The target is an unannotated protein from an Acidimicrobiales bacterium.

Target sequence: MARCVEIKAEVVSSDEREGGRRAILNYGHTLAHAIEIVGDYSLRHGEAVGVGLVYAAEVAARLGRIDAARVAQHRAVVSGYDLSTTVPVELATEDLIALFARDKKALDGVTFVLDGPNGVETVTGVAPEILRDAMEATR

Starting minibinder: MNLYEKITYESLLDYLKIITKKHPPDSDEFYSRMRRLNELLKKLNAEQLREIAEALKKAVEFYDKRADEEEGFYTHVALAKMYKKAEKKLAAQ

Modelled complex:
Amino acid sequence: MARCVEIKAEVVSSDEREGGRRAILNYGHTLAHAIEIVGDYSLRHGEAVGVGLVYAAEVAARLGRIDAARVAQHRAVVSGYDLSTTVPVELATEDLIALFARDKKALDGVTFVLDGPNGVETVTGVAPEILRDAMEATR
Amino acid sequence: MNLYEKITYESLLDYLKIITKKHPPDSDEFYSRMRRLNELLKKLNAEQLREIAEALKKAVEFYDKRADEEEGFYTHVALAKMYKKAEKKLAAQ
Repeated sequence: MARCVEIKAEVVSSDEREGGRRAILNYGHTLAHAIEIVGDYSLRHGEAVGVGLVYAAEVAARLGRIDAARVAQHRAVVSGYDLSTTVPVELATEDLIALFARDKKALDGVTFVLDGPNGVETVTGVAPEILRDAMEATR
Repeated sequence: MNLYEKITYESLLDYLKIITKKHPPDSDEFYSRMRRLNELLKKLNAEQLREIAEALKKAVEFYDKRADEEEGFYTHVALAKMYKKAEKKLAAQ
């Protein structure tokens, strides 16, 4: 619990907007939830969140929301807490991505909490290709 | 099952009842408790498996109605998977 809050505080150090507080609570959780469920809880929650934060940074970079230095900062902070920064190789990309969609009735892509120029915020419509590319970059 | 594990089991059973009254559960606590339950399932006897499966079933039904919400969706998926595991182990008794 405390480690997740500290990590998020360090990686979300730029101009955070007042309206981003709820988004910060869920930052890194989309992939973290999938890893825990698909991986049958082999990773602890804090470990899964650490990987989830790096993954979210890789997604944000591919959307042009942050630069490579911010992605590297996410990795450095997470690894500095002695946490893994890579998705376990045994967890299939498609199994993890299948859990990202809340409701598939609209073909508008997946919603993520992502870092950006205005701090972390909810971003909708993330394309599957970006999700897969970011997954490979986070292995 | 040792005394610590039995106390942990009873705590998990009570937790499943609590989360059907307060949505969404704290994410860190919820996933930590699901990890603990996943470990204990291997050690439960048939009566305990029936007991935890019934609690899981009620929790799944509660969160099925909340699956449109982000946290409700993941809570529902996690609970449903755990319920299926409990049922499978019970059937193997």

Every structure here is computed, and every effect on binding is a model's prediction rather than a measurement.

Step 1 edits the starting binder with D28Y/E70Q/K85D. On its helix 2, D28 touches target M1 and hydrogen-bonds to target H45. On helix 4, E70 grazes target T30 and K85 forms a salt bridge with target D40. The variant is predicted to bind less avidly than the starting design, which stays as the current lead. The model cannot place it reliably. Putting an acid opposite target D40 is a plausible cause, though the edits are not separated.

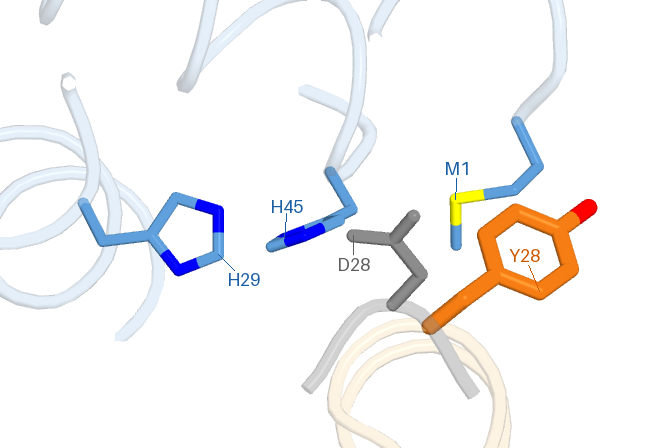
D28Y with target M1, H29 and H45, showing the old side chain in gray, the new one in orange and target residues in blue. The close-ups each come from a single predicted structure, whose polar contacts are dashed; the text follows the consensus of the predictions, so the two can differ.

Step 2 tries Y31L/D68Q/M82L. Y31, on helix 2, lies against target H33, E36, I37 and H45, while loop residue D68 and helix 4 residue M82 only brush target D103 and Y41, respectively. Binding rises, per model, and this becomes the current lead. L31 keeps target H33 and I37, Q68 grazes target K104, and L82 makes no lasting contact. Binder Y74 and K81 settle against target I37, K81 pairs with target D40, and binder D28 loses its contacts. The compact leucine may let both helices close around target I37.

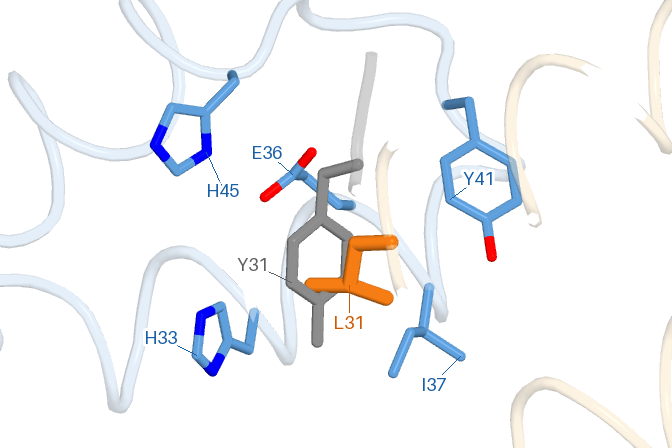
Y31L with target H33, E36, I37, Y41 and H45.

Step 3 is A67G/F73W. Loop residue A67 skims target R102, and F73, on helix 4, rests on target L99. The modelled complex is tighter than the current lead's, so both edits carry forward. W73 covers target L99, A101 and R102 and hydrogen-bonds to the backbone of target A98, while G67 remains peripheral. Binder D28, M34 and Y74 regain contacts. Tryptophan's broader ring and NH donor probably suit this patch, although the glycine may contribute.

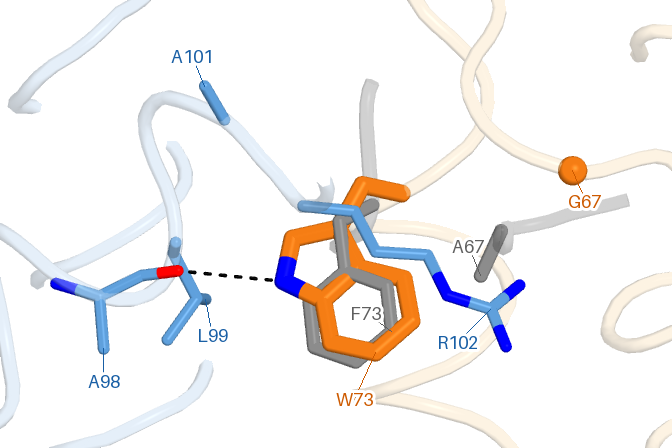
F73W and A67G with target A98, L99, A101 and R102.

Step 4 makes S27Q/R35W on helix 2. S27 grazes target H29 and H33. R35 forms a salt bridge with target E36, hydrogen-bonds to the backbone of target Y41 and L43, and leans on Y41. With these edits, predicted association deteriorates sharply, and the current lead stands. No dependable binding mode emerges. Tryptophan has neither arginine's charge nor its fan of hydrogen-bond donors, which likely matters at this polar site.

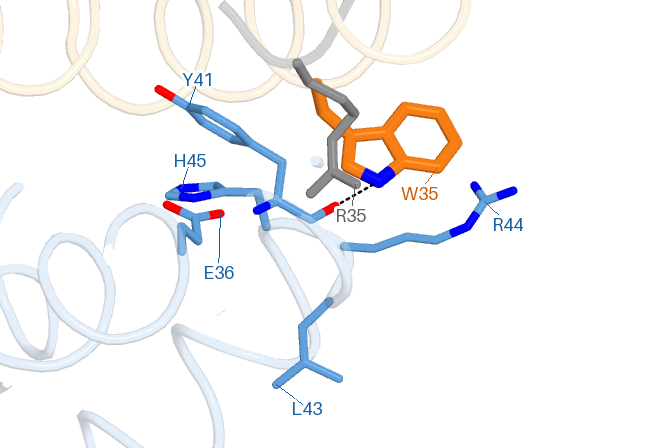
R35W with target E36, Y41, L43, R44 and H45.

Step 5 is L31Y/Q68E/A78S. L31 touches target H33 and I37, and A78, on helix 4, also meets I37. Q68 now lies along target A101 and R102, hydrogen-bonding to the R102 backbone. The variant is expected to bind far less avidly than the current lead and is dropped. Its placement is uncertain. The starting design accommodates Y31, so the polar serine beside target I37 or the loop's added charge may share the blame.

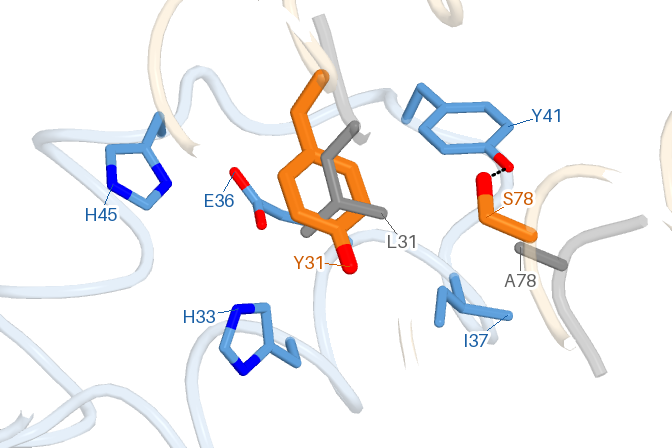
L31Y and A78S with target H33, E36, I37, Y41 and H45.

Step 6 tries L31E/Q68N/K81N. L31 and Q68 have the contacts just described, and K81 runs past target I37 to pair with target D40. Binding drops steeply, per model, and the edits are discarded. The model finds no convincing arrangement. Glutamate would bring charge against the nonpolar target I37, and the short, neutral N81 cannot form the salt bridge; either could be costly.

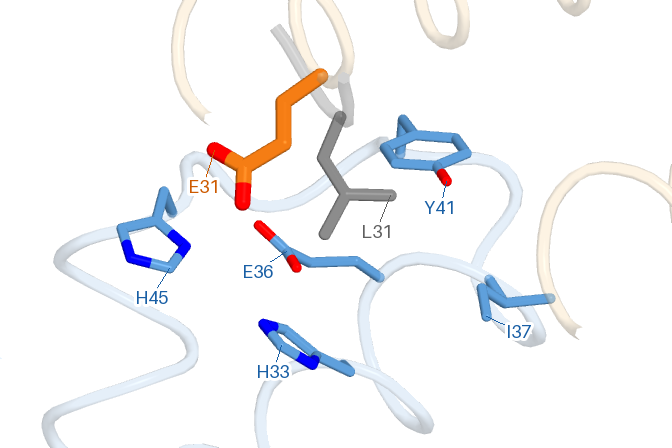
L31E with target H33, E36, I37, Y41 and H45.

Step 7 is M34Y/R35Y/N38F. All three original residues sit on helix 2 against target Y41, and R35 also bonds to target E36 and the loop backbone. The complex is predicted to be much looser than the current lead's, so nothing is kept. No trustworthy geometry results. The added rings may crowd target Y41, and arginine's polar bonds are again forfeited.

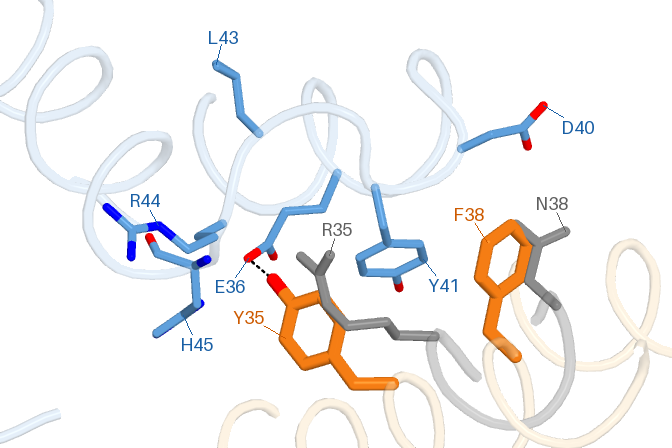
R35Y and N38F with target E36, D40, Y41, L43, R44 and H45.

Step 8 makes M34Q/V77P/A78G. Binder M34, V77 and A78 provide nonpolar contact with target Y41, L99 and I37, respectively. With these edits, association seems to deteriorate badly in the model, and the current lead remains. The variant has no reliable docked position. Proline followed by glycine probably destabilizes helix 4, while glutamine makes the surface facing target Y41 more polar.

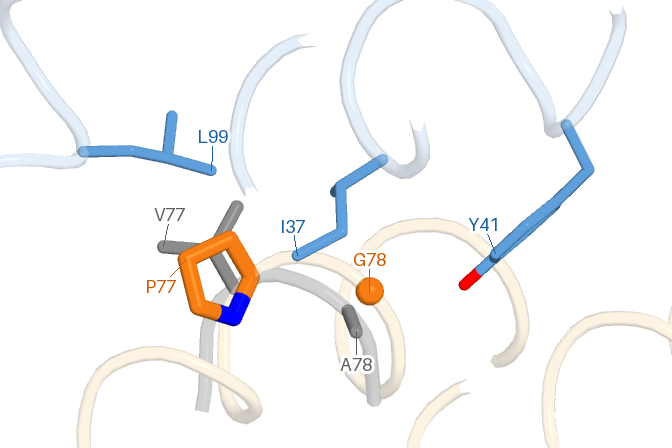
V77P and A78G with target I37, Y41 and L99, the variant overlaid on the earlier design's pose.

Step 9 is M34A/D64Q/K85E. M34 touches target Y41. D64, on helix 3, has a salt bridge and a backbone hydrogen bond with target R102, and K85 pairs with target D40. The variant is predicted to bind much less avidly than the current lead and is set aside. The model cannot settle on a complex. As in step 1, an acid at binder position 85 may repel target D40, but the lost pairing with target R102 and the shortened side chain at 34 are also candidates.

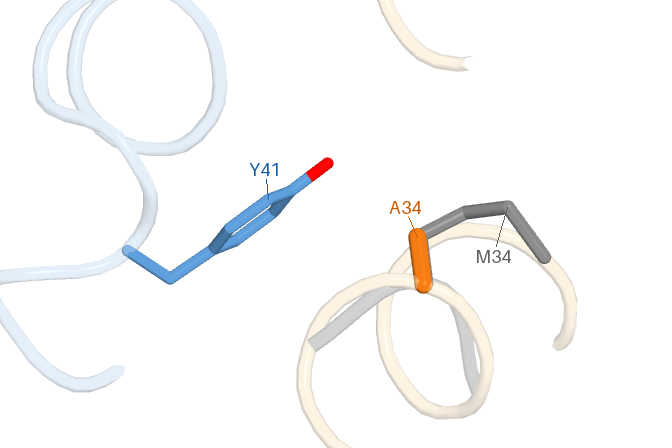
M34A with target Y41.

Step 10 tries L31I/V77A. L31 meets target H33 and I37, and V77 meets target L99. Binding drops, per model, so the current lead is unchanged. I31 keeps its neighbors and adds target E36 and Y41, A77 still reaches target L99, and binder K81 gains hydrogen bonds to the target backbone. However, binder M34 leaves target Y41 and binder Y74 leaves target I37. Isoleucine's different branching or the smaller alanine may unsettle the nonpolar fit.

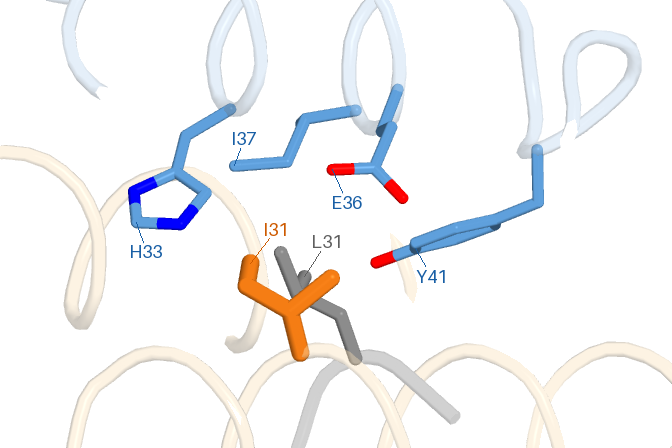
L31I with target H33, E36, I37 and Y41.

Step 11 is S27L/N38H/Q48D. S27 brushes target H29 and H33, N38 touches target Y41, and Q48, on helix 3, has no persistent target contact. The computed complex is tighter than the current lead's, and this variant takes over. L27 rests on target H33. H38 keeps target Y41 and hydrogen-bonds to the backbone of target D40, while D48 stays out of contact. Binder D28 switches its hydrogen bond from target H45 to H33, and binder Y74 gains target A34 and a bond to the T30 backbone. Better coverage of target H33 and a ring that can also hydrogen-bond at 38 plausibly both help.

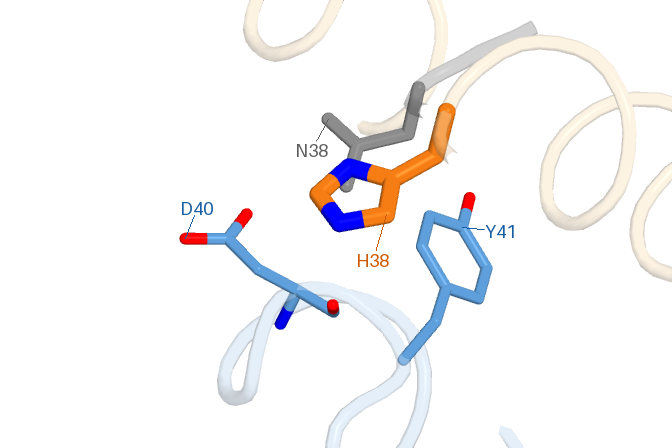
N38H with target D40 and Y41.

Step 12 makes L27A/H38F/K85H. L27 covers target H33, H38 engages target Y41 and the D40 backbone, and K85 forms a salt bridge with target D40. With these edits, predicted association deteriorates greatly, and none is retained. A27 hardly reaches target H33. F38 touches target D40 and Y41 but cannot hydrogen-bond through its ring, and H85 offers target D40 a hydrogen bond in place of the salt bridge. Binder Y74 also loses target T30, H33 and A34. Giving up contacts at both ends of the interface together may explain the size of the loss.

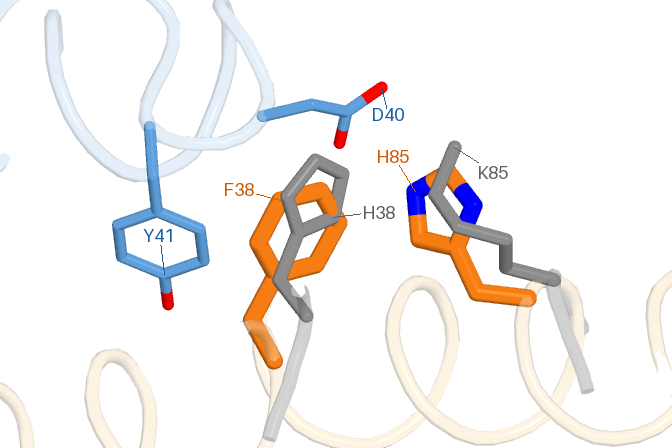
H38F and K85H with target D40 and Y41.

Step 13 is L3A/D28G/L31Y. L3, on helix 1, makes no regular target contact, D28 hydrogen-bonds to target H33, and L31 touches target H33 and I37. The variant is expected to bind less avidly than the current lead, which stays. A3 remains out of contact and G28 grazes target M1 and H45. Y31 hydrogen-bonds to target H33 and reaches E36, Y41 and H45, but misses I37. Despite new contacts elsewhere, binder R35 loses its bonds to target E36 and L43, and binder Y74 its bond to target T30. The larger ring may shift the binder away from these anchors.

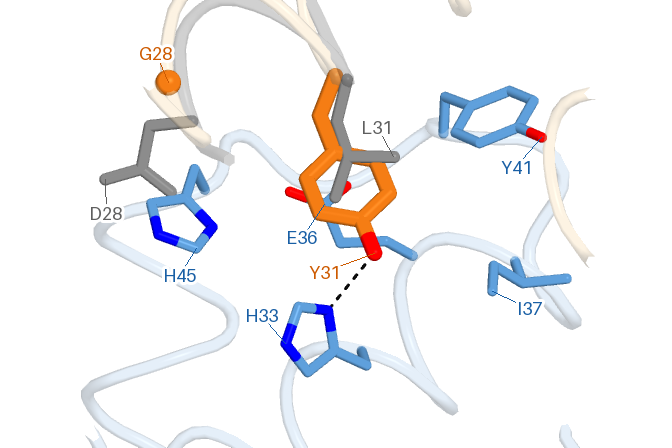
L31Y and D28G with target H33, E36, I37, Y41 and H45, the old binder overlaid on the new pose.

Step 14 tries M34W/W73D/Y74L. M34 touches target Y41. W73 lies over target L99, R102 and D103, here bonding to the L99 backbone, and Y74 spans target H33, A34, I37 and L99 while bonding to the T30 backbone. Binding falls heavily, per model, and the edits are dropped. No credible pose is found. Removing both aromatics from helix 4 likely strips much of the cover from target L99, and the bulkier W34 may add strain.

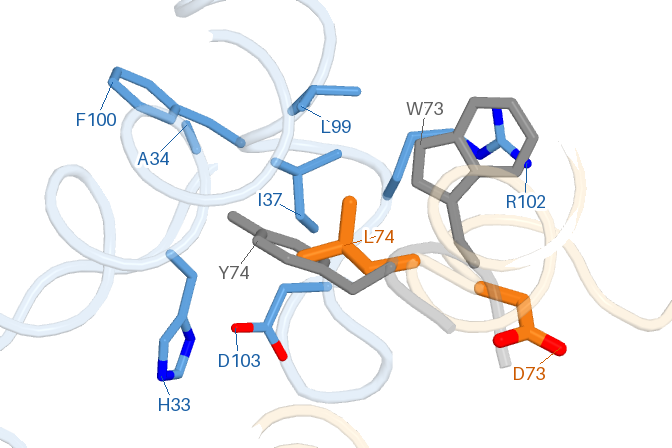
Y74L and W73D with target H33, A34, I37, L99, F100, R102 and D103.

Step 15 is E71Q/K81R, both on helix 4. E71 has no stable target contact, while K81 touches target I37 and pairs with target D40. The complex is predicted to be tighter than the current lead's, and both edits are adopted. R81 keeps the salt bridge, lies along target I37 and V38, and hydrogen-bonds to the backbone of both. Q71 stays off the target. Arginine is the likelier contributor, since its guanidinium can serve the acid and nearby carbonyls at the end of the target helix together.

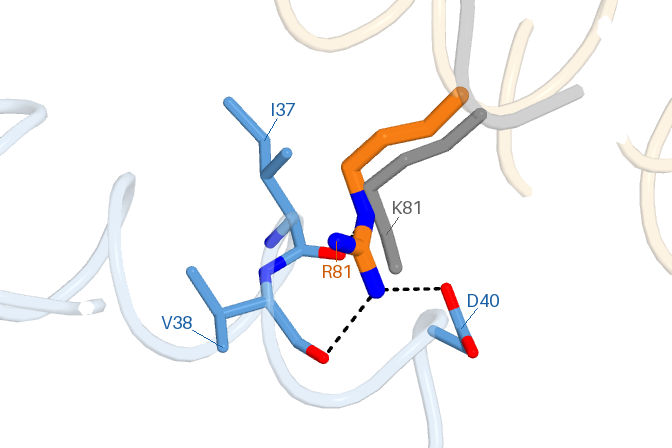
K81R with target I37, V38 and D40.

Step 16 makes D28L/R35W. D28 hydrogen-bonds to target H33, and R35 ties together target E36, Y41, L43 and R44. With these edits, modelled association deteriorates severely, and the current lead holds. The binder cannot be placed with confidence. This echoes step 4 with a different accompanying edit, strengthening the inference that position 35 suits arginine over an aromatic ring.

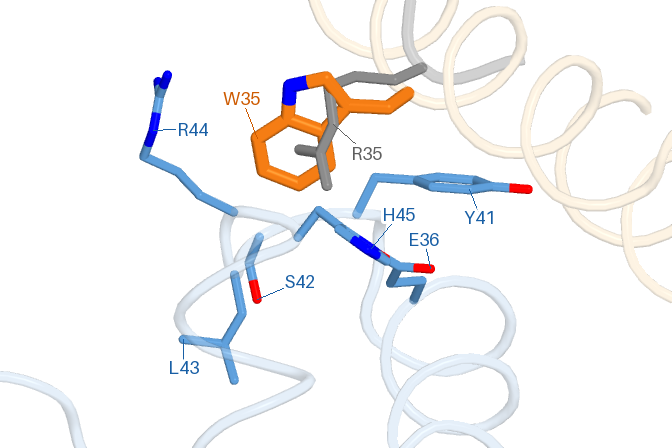
R35W with target E36, Y41, S42, L43, R44 and H45.

Step 17 is L27N/A78E. L27 rests on target H33 and A78 on target I37. The variant is predicted to bind far less avidly than the current lead and is not kept. N27 only skims target H33. E78 touches target I37 and hydrogen-bonds to target Y41, and binder D28 gains a bond to target H29. Meanwhile, binder M34, R35 and G67 lose contacts with target Y41, R44 and R102, respectively. Confining a carboxylate beside target I37 and uncovering H33 probably cost more than the new bonds repay.

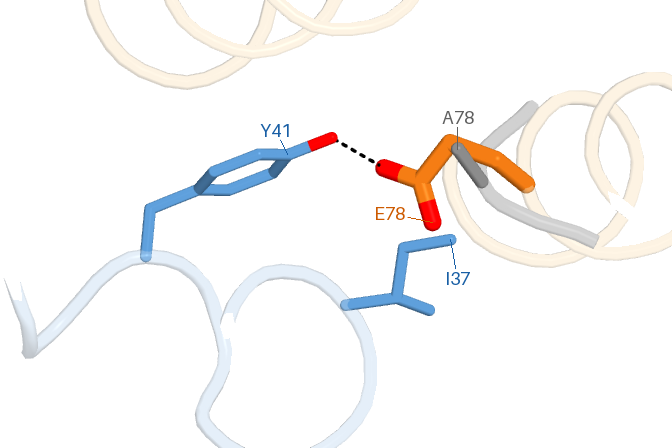
A78E with target I37 and Y41.

The best design overall comes from step 15 and carries S27L/Y31L/N38H/Q48D/A67G/D68Q/E71Q/F73W/K81R/M82L. It is predicted to bind far better than the starting design, with a confidently modelled interface.

Final minibinder: MNLYEKITYESLLDYLKIITKKHPPDLDEFLSRMRRLHELLKKLNAEDLREIAEALKKAVEFYDKRGQEEQGWYTHVALARLYKKAEKKLAAQ

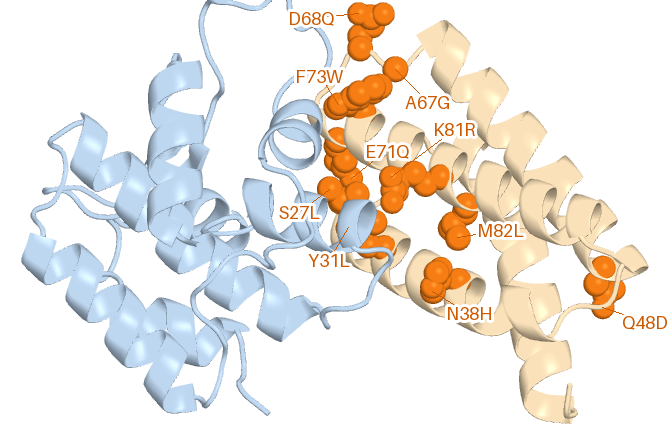
The final complex, with the target in pale blue, the binder in pale orange and side chains that differ from the start as orange spheres.

For this target, the predictions favor binder helices 2 and 4 enclosing a largely nonpolar center, though grouped edits leave each position's share uncertain. They favor leucines at binder positions 27 and 31 against target H33, with L31 and a small A78 meeting target I37. Binder W73, Y74 and V77 cover target L99, and both aromatics also hydrogen-bond to the target backbone. Target Y41 is best served by binder M34 and by H38, a ring able to bond to the neighboring backbone.

Around that center, the predictions favor positive side chains facing the target's acids: binder R35 for target E36 and the adjoining loop backbone, and binder R81 and K85 for target D40. Binder D28 adds a hydrogen bond to target H33, and the backbone of binder G67 adds one to target R102. The predictions argue against acids at binder positions 31, 78 and 85, aromatics at 34 and 35, loss of the rings at 73 and 74, and helix-breaking residues within helix 4.